# Antibody design review: barrier-to-autointegration factor

The target is barrier-to-autointegration factor from Danio rerio.

Target sequence: MSSTSQKHKDFVAEPMGEKSVMALAGIGEVLGKRLEEKGFDKAYVVLGQFLVLRKDEELFREWLKDTCGANTKQQGDCYSCLREWCDSFL

Starting Fv, numbered sequentially along each chain: VH: QVQLVQSGAEVKKPGASVKVSCKASGYTYDIVEINWVRQAPGQGLEWMGWIITLIGKPNYAQKVQGRVTMTADTSTSTAYMDLRSLRSDDTAVYYCARLNILSERDNSAVWGQGTTVTVSS VL: DIVMTQTPLSLSVTPGQPASISCKSSQSLLTSYGDNLLYWYLQKPGQPPQLLIYKASNRASGVPDRFSGSGSGTDFTLKISRVEAEDVGIYYCMQTRQLPLTFGQGTKVEIK

Structure prediction before any mutation:
């Protein structure tokens, strides 16, 4: 049974453009606001951080936890979303 | 096909700054990172850093940390490398390059033609 | 920093003869997903570097099949089965396993 959310499917279906950080799977209003307060207001800015970390899962999960308080599931959802987007568009 | 065209040669005195431009032509939104690599006369290649062009986030080699600023202007598809406090050992050809090291689908590489910077007193 | 060591640093080859260049890294370039992040470039006189081989063994588009790469981990080899006049230049290996990106010292290939 797939655990992929509709939010995940929508995000990876097309280039991210200027989409809000809240368009990322795992990033709702609470985490999104915290990320925005630290300058991560667009999905592409979070993608930038993911790329600086060389797409490393453990480093990205820890960064997300430290930056906005993401729990283990939210970390995994966001990582998987960005990873799949990169596989499709990079 | 992506091409990288760099600004022309520069002659500078020690202590001055130089700003080299690197304009991408073709499919500019496909460029994720621009690397800067220099080559002193008769010497090998030295990576100076990169910038992830979509977001403007640079990463610098330690040797030039504090003296270099790398920026990108996505509206003009142009990356810049600004090297300050020039010394004679900064004399080199400066290349910009898309090396595609963050891409899993594109294993090509594109290099600019190089910009000669001469620092002499 | 990963140190890349090339041997030889200079090579003089009779046209039509083979050439072989070694590149050794101070740390493994092999990723957990099976790629060796090692690249070979040729810099012809007066030109920027051009990619020959990506990920240790894959020829870049337009590169003649007389060029081949091999190796894994820390030991890599570039071979030219029959050297031609247009192959003159300096050959560099480069790693992308970790930042900073680093190059070998270069191997100058000349026709004798």
């Amino acid at each position: 049974m797939s655990s992929t959310s509709q939010k995940h499917k929508d995000f990876v279906a097309e280039p991210m453009g200027e989409k809000s950080v809240m368009a990322l799977a795992g990033i709702g209003e609470v985490l999104g606001k915290r990320l925005e307060e630290k300058g991560f207001d667009k999905a592409y800015v979070v993608l930038g951080q993911f790329l600086v970390l060389r797409k490393d899962e453990e480093l990205f999960r820890e960064w997300l936890k430290d930056t906005c308080g993401a729990n283990t599931k939210q970390q995994g959802d966001c990582y998987s979303c960005l990873r799949e987007w990169c596989d499709s568009f990079l | 096909q992506v091409q990288l065209v760099q600004s022309g040669a520069e002659v500078k005195k020690p202590g001055a700054s130089v700003k080299v431009s690197c304009k991408a032509s073709g499919y500019t939104y496909d460029i994720v990172e621009i690397n800067w690599v220099r080559q002193a006369p008769g010497q090998g290649l030295e990576w100076m850093g990169w910038i992830i062009t979509l977001i403007g986030k640079p990463n610098y080699a330690q040797k030039v940390q504090g003296r270099v600023t790398m920026t990108a202007d996505t509206s003009t598809s142009t990356a810049y490398m600004d090297l300050r406090s020039l010394r004679s050992d900064d004399t080199a050809v400066y290349y910009c390059a898309r090396l595609n090291i963050l891409s899993e689908r594109d294993n090509s590489a594109v290099w600019g033609q190089g910009t000669t910077v001469t620092v002499s007193s | 920093d990963i140190v890349m060591t090339q041997t030889p640093l200079s090579l003089s080859v009779t046209p039509g003869q083979p050439a072989s260049i070694s590149c050794k890294s101070s740390q493994s370039l092999l990723t957990s997903y099976g790629d060796n992040l090692l690249y070979w470039y040729l810099q012809k006189p007066g030109q920027p570097p051009q990619l020959l081989i990506y990920k240790a063994s894959n020829r870049a588009s337009g590169v003649p099949d007389r060029f081949s790469g091999s190796g894994s981990g820390t030991d890599f080899t570039l071979k030219i089965s029959r050297v031609e006049a247009e192959d003159v230049g300096i050959y560099y290996c480069m790693q992308t396993r970790q930042l900073p990106l680093t190059f070998g010292q270069g191997t100058k290939v000349e026709i004798k």

All structures here are computed, and each change in binding reflects how a prediction model rates that design's interface, not a measurement.

## CDR-H3 and the surrounding loops

The likely effect of VH K57->L + VH L102->I + VL L99->F is that predicted binding gets much stronger. The starting Fv has no reliable placement on the target, whereas this design settles on a defined site. VH L57 in CDR-H2 rests against target G48. VH I102 in CDR-H3 meets target L51 and forms a backbone hydrogen bond to K55, while VL F99 in CDR-L3 covers target V52 and R54.

Nonpolar side chains plausibly suit this largely nonpolar stretch of helix, although this comparison cannot divide the credit. All three substitutions carry forward into the parent, the best design so far.

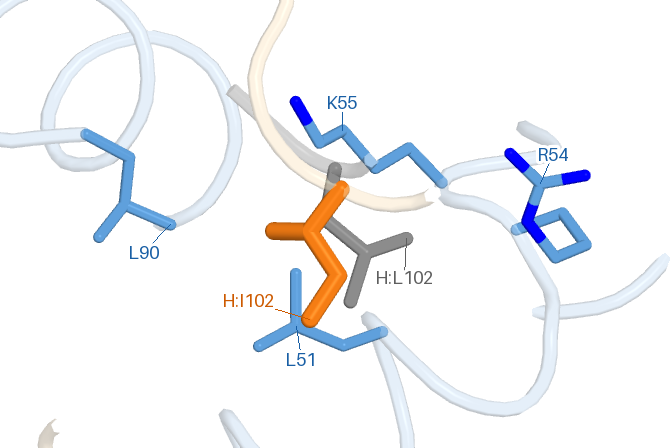
VH L102->I beside target L51, R54, K55 and L90, with the old side chain gray, the new one orange and target residues blue. Dashes in these pictures mark polar contacts in a single prediction; the text counts only contacts that most of the models share.

Here is the call for VH I102->L: predicted binding is down. Leucine keeps both the contact with target L51 and the backbone bond to K55, but nearby packing changes, with VH I52 moving from target L51 to G48. This reversal isolates a benefit from isoleucine, whose branch close to the backbone may help shape the loop. The parent keeps VH I102.

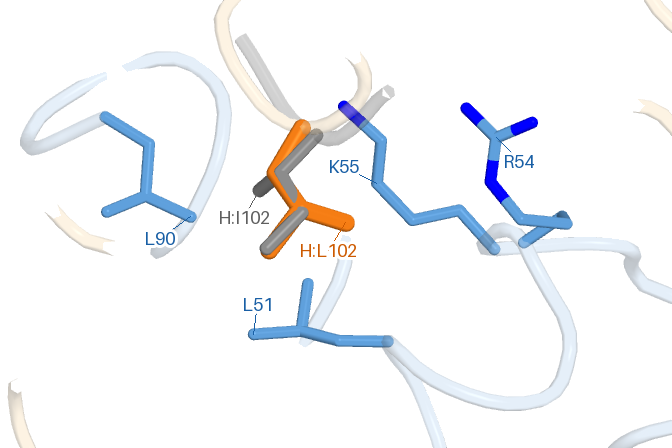
VH I102->L with target L51, R54, K55 and L90.

Our model estimates that VH E104->D greatly diminishes binding. In the parent, this CDR-H3 glutamate forms salt bridges with target K55 and R83; with aspartate, the Fv cannot be placed with confidence. The charge is the same but the side chain is one carbon shorter, so reach probably matters. Glutamate stays.

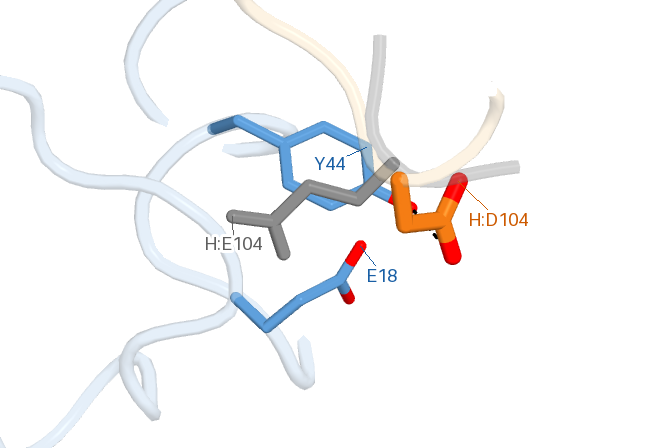
VH E104->D, with the old binder laid onto the new pose near target E18 and Y44.

## CDR-L1 and the polar contacts

With VL S32->M, binding is predicted to get much weaker. This CDR-L1 serine hydrogen bonds to target D56 through both backbone and side chain, and the methionine design has no dependable pose. A longer side chain without a hydroxyl is probably a poor partner for the aspartate. The parent is unchanged.

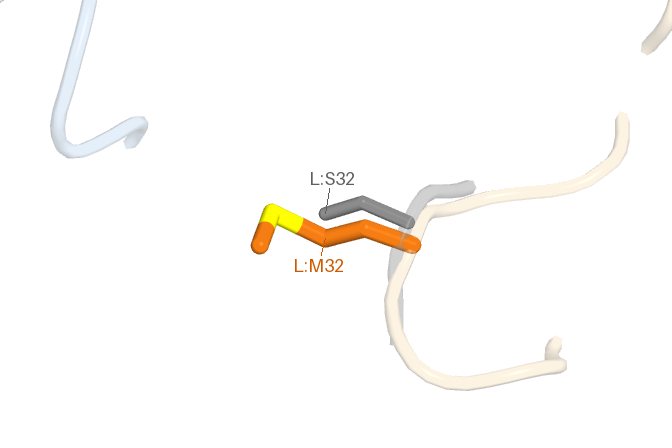
VL S32->M, with the old binder laid onto the new pose and no target residue close enough to draw.

The prediction for VH R105->D + VL S32->K is that binding is down. In the parent, VH R105 in CDR-H3 hydrogen bonds to the backbone of target S88, and VL S32 engages target D56. The new pose is too uncertain to assign contacts. Aspartate cannot donate a hydrogen bond as arginine does, and lysine may be too long for the serine's site despite its complementary charge. Either could be responsible, and neither is kept.

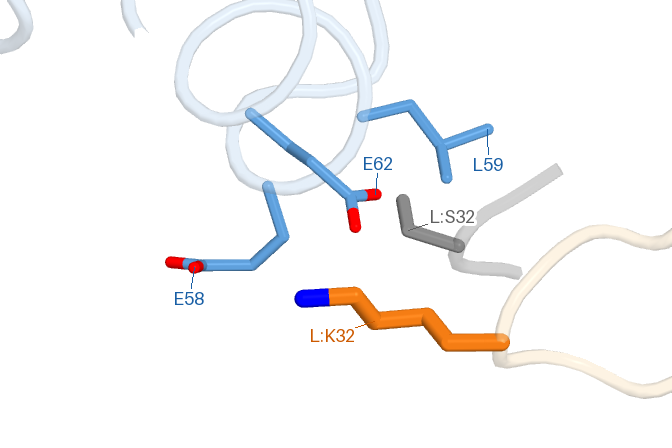
VL S32->K, with the old binder overlaid on the new pose near target E58, L59 and E62.

The model estimates that VH I101->W + VH R105->M sharply reduces binding. These CDR-H3 positions supply a backbone hydrogen bond to target R54 and a bond to the backbone of target S88, respectively, and no convincing pose survives their replacement. Tryptophan may crowd the loop, while methionine lacks arginine's polar tip. The parent stands.

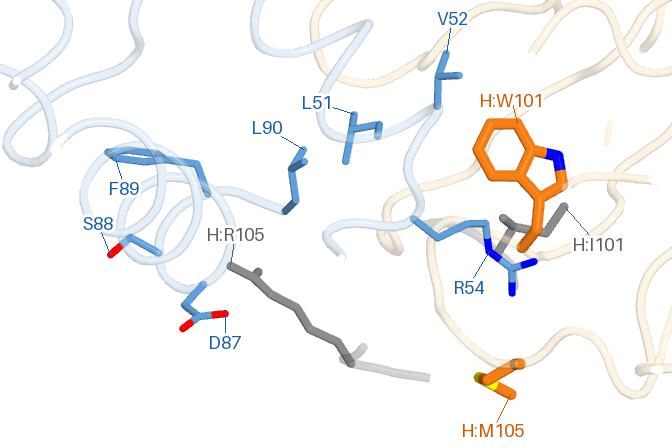
VH I101->W + VH R105->M among target residues including L51, R54, S88 and L90.

The likely effect of VL Y33->K is that predicted binding gets stronger. The contacts do not explain why. The CDR-L1 tyrosine's hydrogen bond to the backbone of target R54 disappears, and lysine sits near target R83, another positive charge. VH W50 gains contact with target L51, but VH I55 and L57 leave target Y44 and G48, and VL R97 loses its salt bridge to target D56. This design becomes the parent.

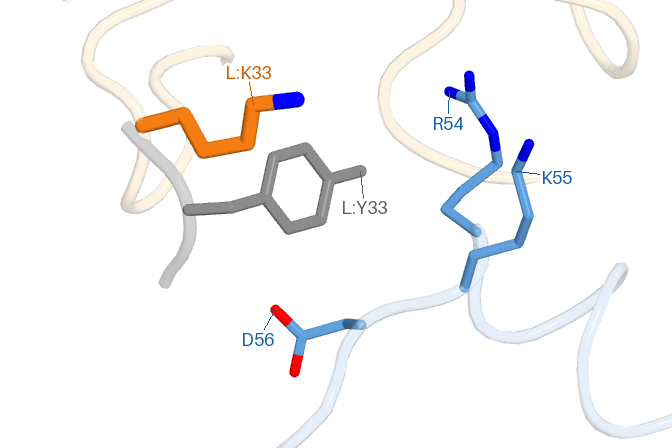
VL Y33->K beside target R54, K55 and D56.

## Packing around target L51 and L90

Here is the call for VH V32->N + VH S103->M + VL F99->Y: modelled binding is down. In CDR-H1, VH V32 lies against target L90, whereas asparagine only grazes F89. In CDR-H3, VH M103 makes fuller contact with target L90 than serine does, but VH R105 loses its bond to that residue's backbone. VL Y99 still covers target V52 and R54. Rearrangement at the target's C-terminus may outweigh new CDR-H2 packing, though no single cause is isolated. None of the three carries forward.

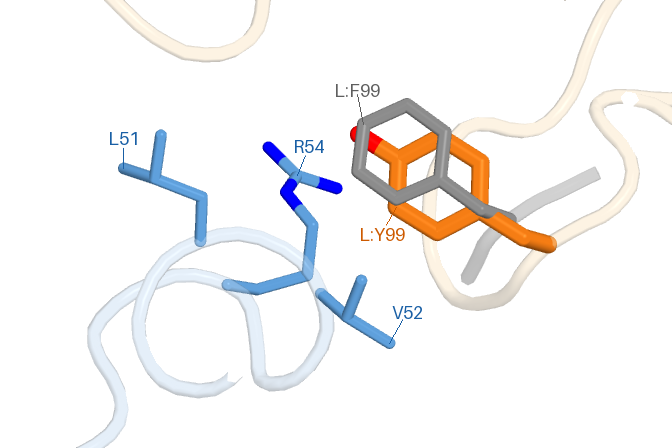
VL F99->Y with target L51, V52 and R54.

Our model estimates that VH I52->L leaves binding about the same. This CDR-H2 residue trades contact with target L51 for L90, while VH L57 returns to target G48 and VL S32 gains a hydrogen bond to target D56. Exchanging one nonpolar contact for another may be roughly neutral. The parent retains isoleucine.

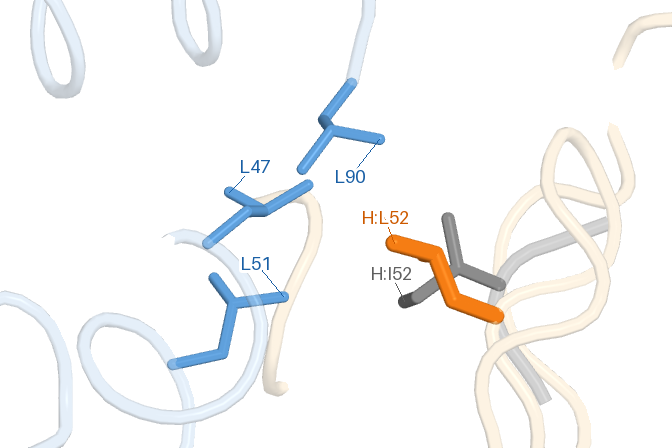
VH I52->L near target L47, L51 and L90.

With VH D30->G + VL K33->Y, binding is expected to be neither stronger nor weaker. VH position 30, in CDR-H1, makes no consistent target contact with either residue. The restored tyrosine bonds to the backbone of target R54 and lies against K55 and R83. As the pose shifts, VH I31 picks up target W85 and L90, while VH V32 and W50 lose their packing on target L90 and L51. These changes may cancel, and the parent stays.

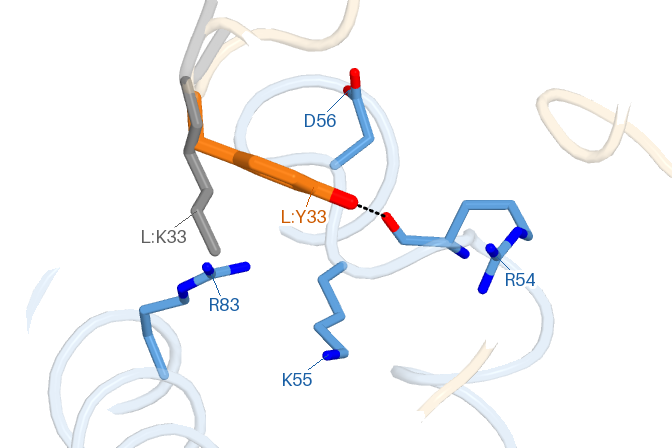
VL K33->Y, with the old binder laid onto the new pose beside target R54, K55, D56 and R83.

The computed call for VH I52->L + VL K33->Y is that binding is down. Here VH L52 stays on target L51, and the tyrosine bonds to the backbone of target R54 and touches D56. VL F99 loses target R54, although other contacts appear. Each substitution has already featured in a neutral design, so their effects seem to depend on context, and the contacts offer no clear cause. The pair is dropped.

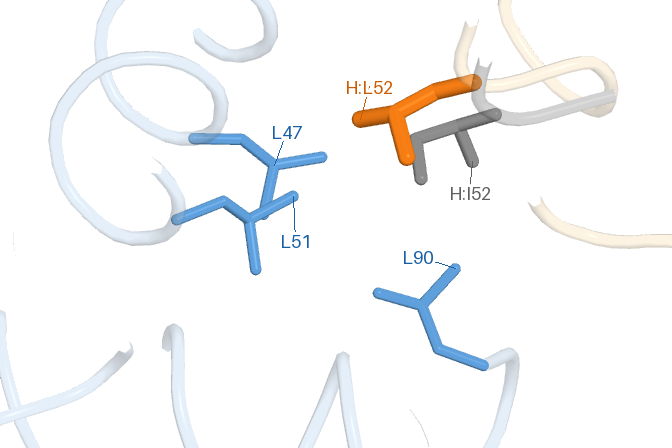
VH I52->L alongside target L47, L51 and L90.

## The CDR3 loops and the CDR-H2 edge

The model estimates that VH R105->V + VL T96->W greatly weakens binding. In this parent, VH R105 rests on target L90 and bonds to its backbone, while VL T96 in CDR-L3 makes a backbone hydrogen bond to target R54. The design has no trustworthy placement. Valine lacks arginine's reach and hydrogen bond donors, and tryptophan may be too bulky, but their effects cannot be separated. Neither is kept.

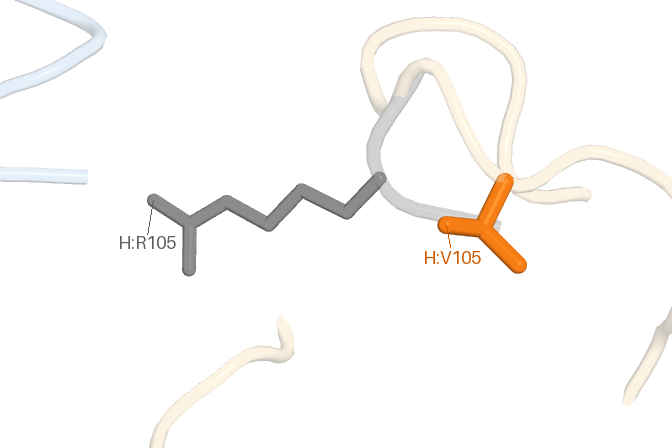
VH R105->V, with the old binder overlaid on the new pose and no target residue within drawing range.

The likely effect of VH I102->L, now made on the parent carrying VL K33, is that predicted binding gets much weaker. Isoleucine again contacts target L51 and makes a backbone bond to K55, but this time leucine leaves the pose unresolved. Two parents now favor isoleucine over its isomer, suggesting that shape matters beyond hydrophobicity. VH I102 stays.

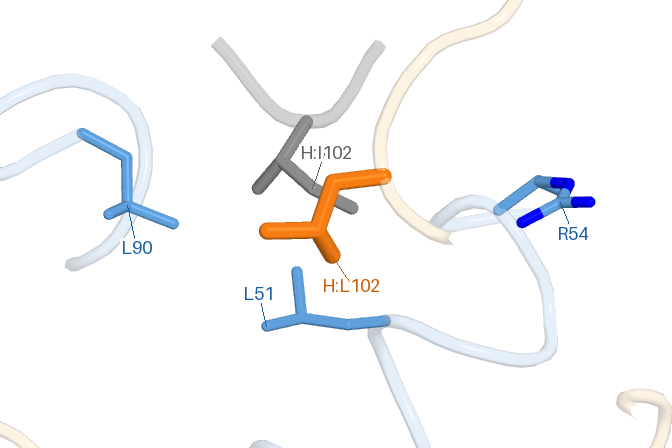
VH I102->L with target L51, R54 and L90.

Here is the call for VH L54->F + VH S108->R + VL F99->L: predicted binding is essentially flat. In CDR-H2, VH L54 sits against target F89, which phenylalanine only brushes. VH position 108 in CDR-H3 has no lasting contact before or after. VL L99 keeps target V52, exchanges R54 for G48 and adds a backbone bond to Q49. Because the pose is different, this says little about which residues are interchangeable in the parent, which is retained.

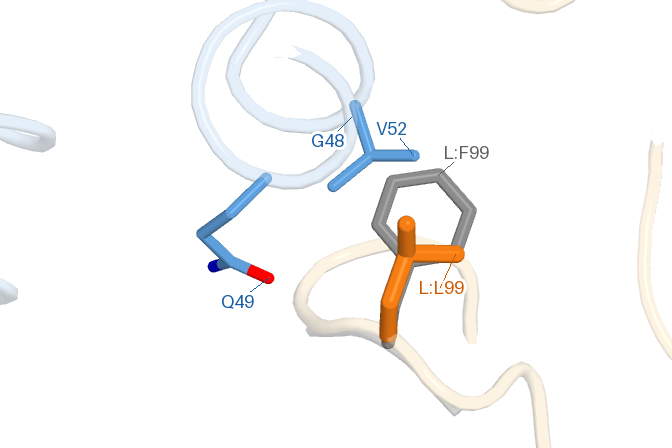
VL F99->L, with the old binder laid onto the new pose beside target G48, Q49 and V52.

Our model estimates that VH L54->Q + VL K33->Y boosts binding. Glutamine gives up leucine's contact with target F89 and finds no regular partner. Tyrosine removes the positive charge near target R83, bonds to the backbone of R54 and leans on K55. VH I31 replaces VH V32 on target L90, while VH I55 and I101 gain packing on target Y44 and R54.

The same return to tyrosine brings no predicted gain in two earlier combinations, which suggests that glutamine contributes, perhaps by tolerating solvent while its neighbours settle. Both substitutions enter the parent.

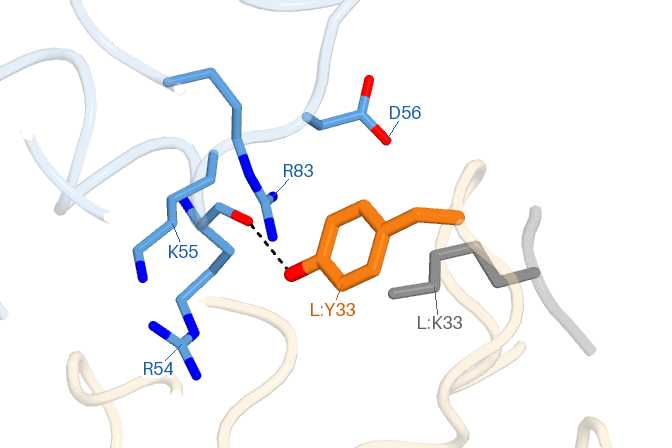
VL K33->Y beside target R54, K55, D56 and R83.

With VH I101->D + VH E104->D + VL F99->L, binding is predicted to get much weaker. In the parent, VH I101 and VL F99 both lie against target R54, and VH E104 bridges target K55 and R83 despite the nearby negative charge of D87. No reliable pose remains. Shortening VH E104 is already very damaging alone in an earlier parent and may suffice here, so the other two substitutions cannot be judged. None is adopted.

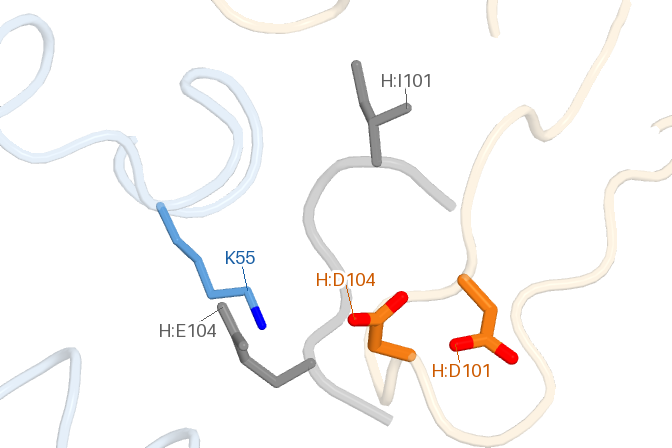
VH E104->D + VH I101->D, with the old binder laid onto the new pose near target K55.

## The interface as a whole

The best design overall carries VH L54->Q + VH K57->L + VH L102->I + VL L99->F. It is predicted to bind far better than the starting Fv, with moderate confidence in the modelled interface.

Final sequence: VH: QVQLVQSGAEVKKPGASVKVSCKASGYTYDIVEINWVRQAPGQGLEWMGWIITQIGLPNYAQKVQGRVTMTADTSTSTAYMDLRSLRSDDTAVYYCARLNIISERDNSAVWGQGTTVTVSS VL: DIVMTQTPLSLSVTPGQPASISCKSSQSLLTSYGDNLLYWYLQKPGQPPQLLIYKASNRASGVPDRFSGSGSGTDFTLKISRVEAEDVGIYYCMQTRQFPLTFGQGTKVEIK

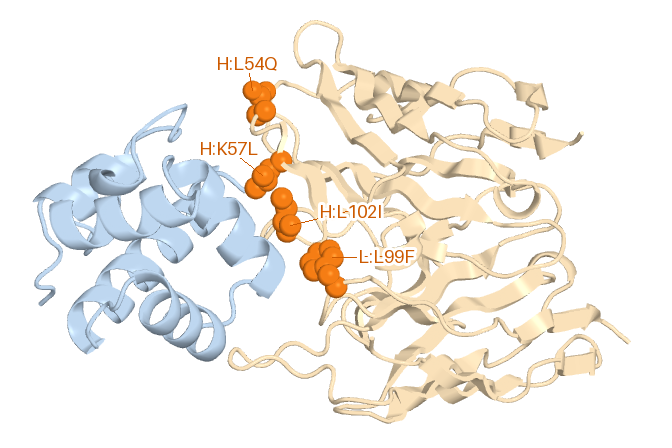
The whole final complex, with the target pale blue, the binder pale orange and side chains that differ from the start as orange spheres.

The predictions favor an interface centred on CDR-H3, with a beta-branched isoleucine at VH 102 against target L51 and L90, and a glutamate at VH 104 long enough to reach target K55 and R83. They also favor a small hydrogen-bonding residue, serine, at VL 32 facing target D56. Single substitutions support all three choices.

Combined substitutions give less direct support to arginine at VH 105 for the target's C-terminal backbone, and to nonpolar side chains at VH 57 and VL 99 for target G48 and V52. Target R54 is a hub, engaged by VH I101 and VL Y33, L37, T96 and F99. The preference at VL 33 depends on context, with tyrosine faring best alongside polar VH Q54.

The predictions argue against leucine at VH 102, a shorter acid at VH 104 and long side chains at VL 32. More tentatively, they advise against replacing VH R105 or placing tryptophan at VH 101 or VL 96, beside target R54.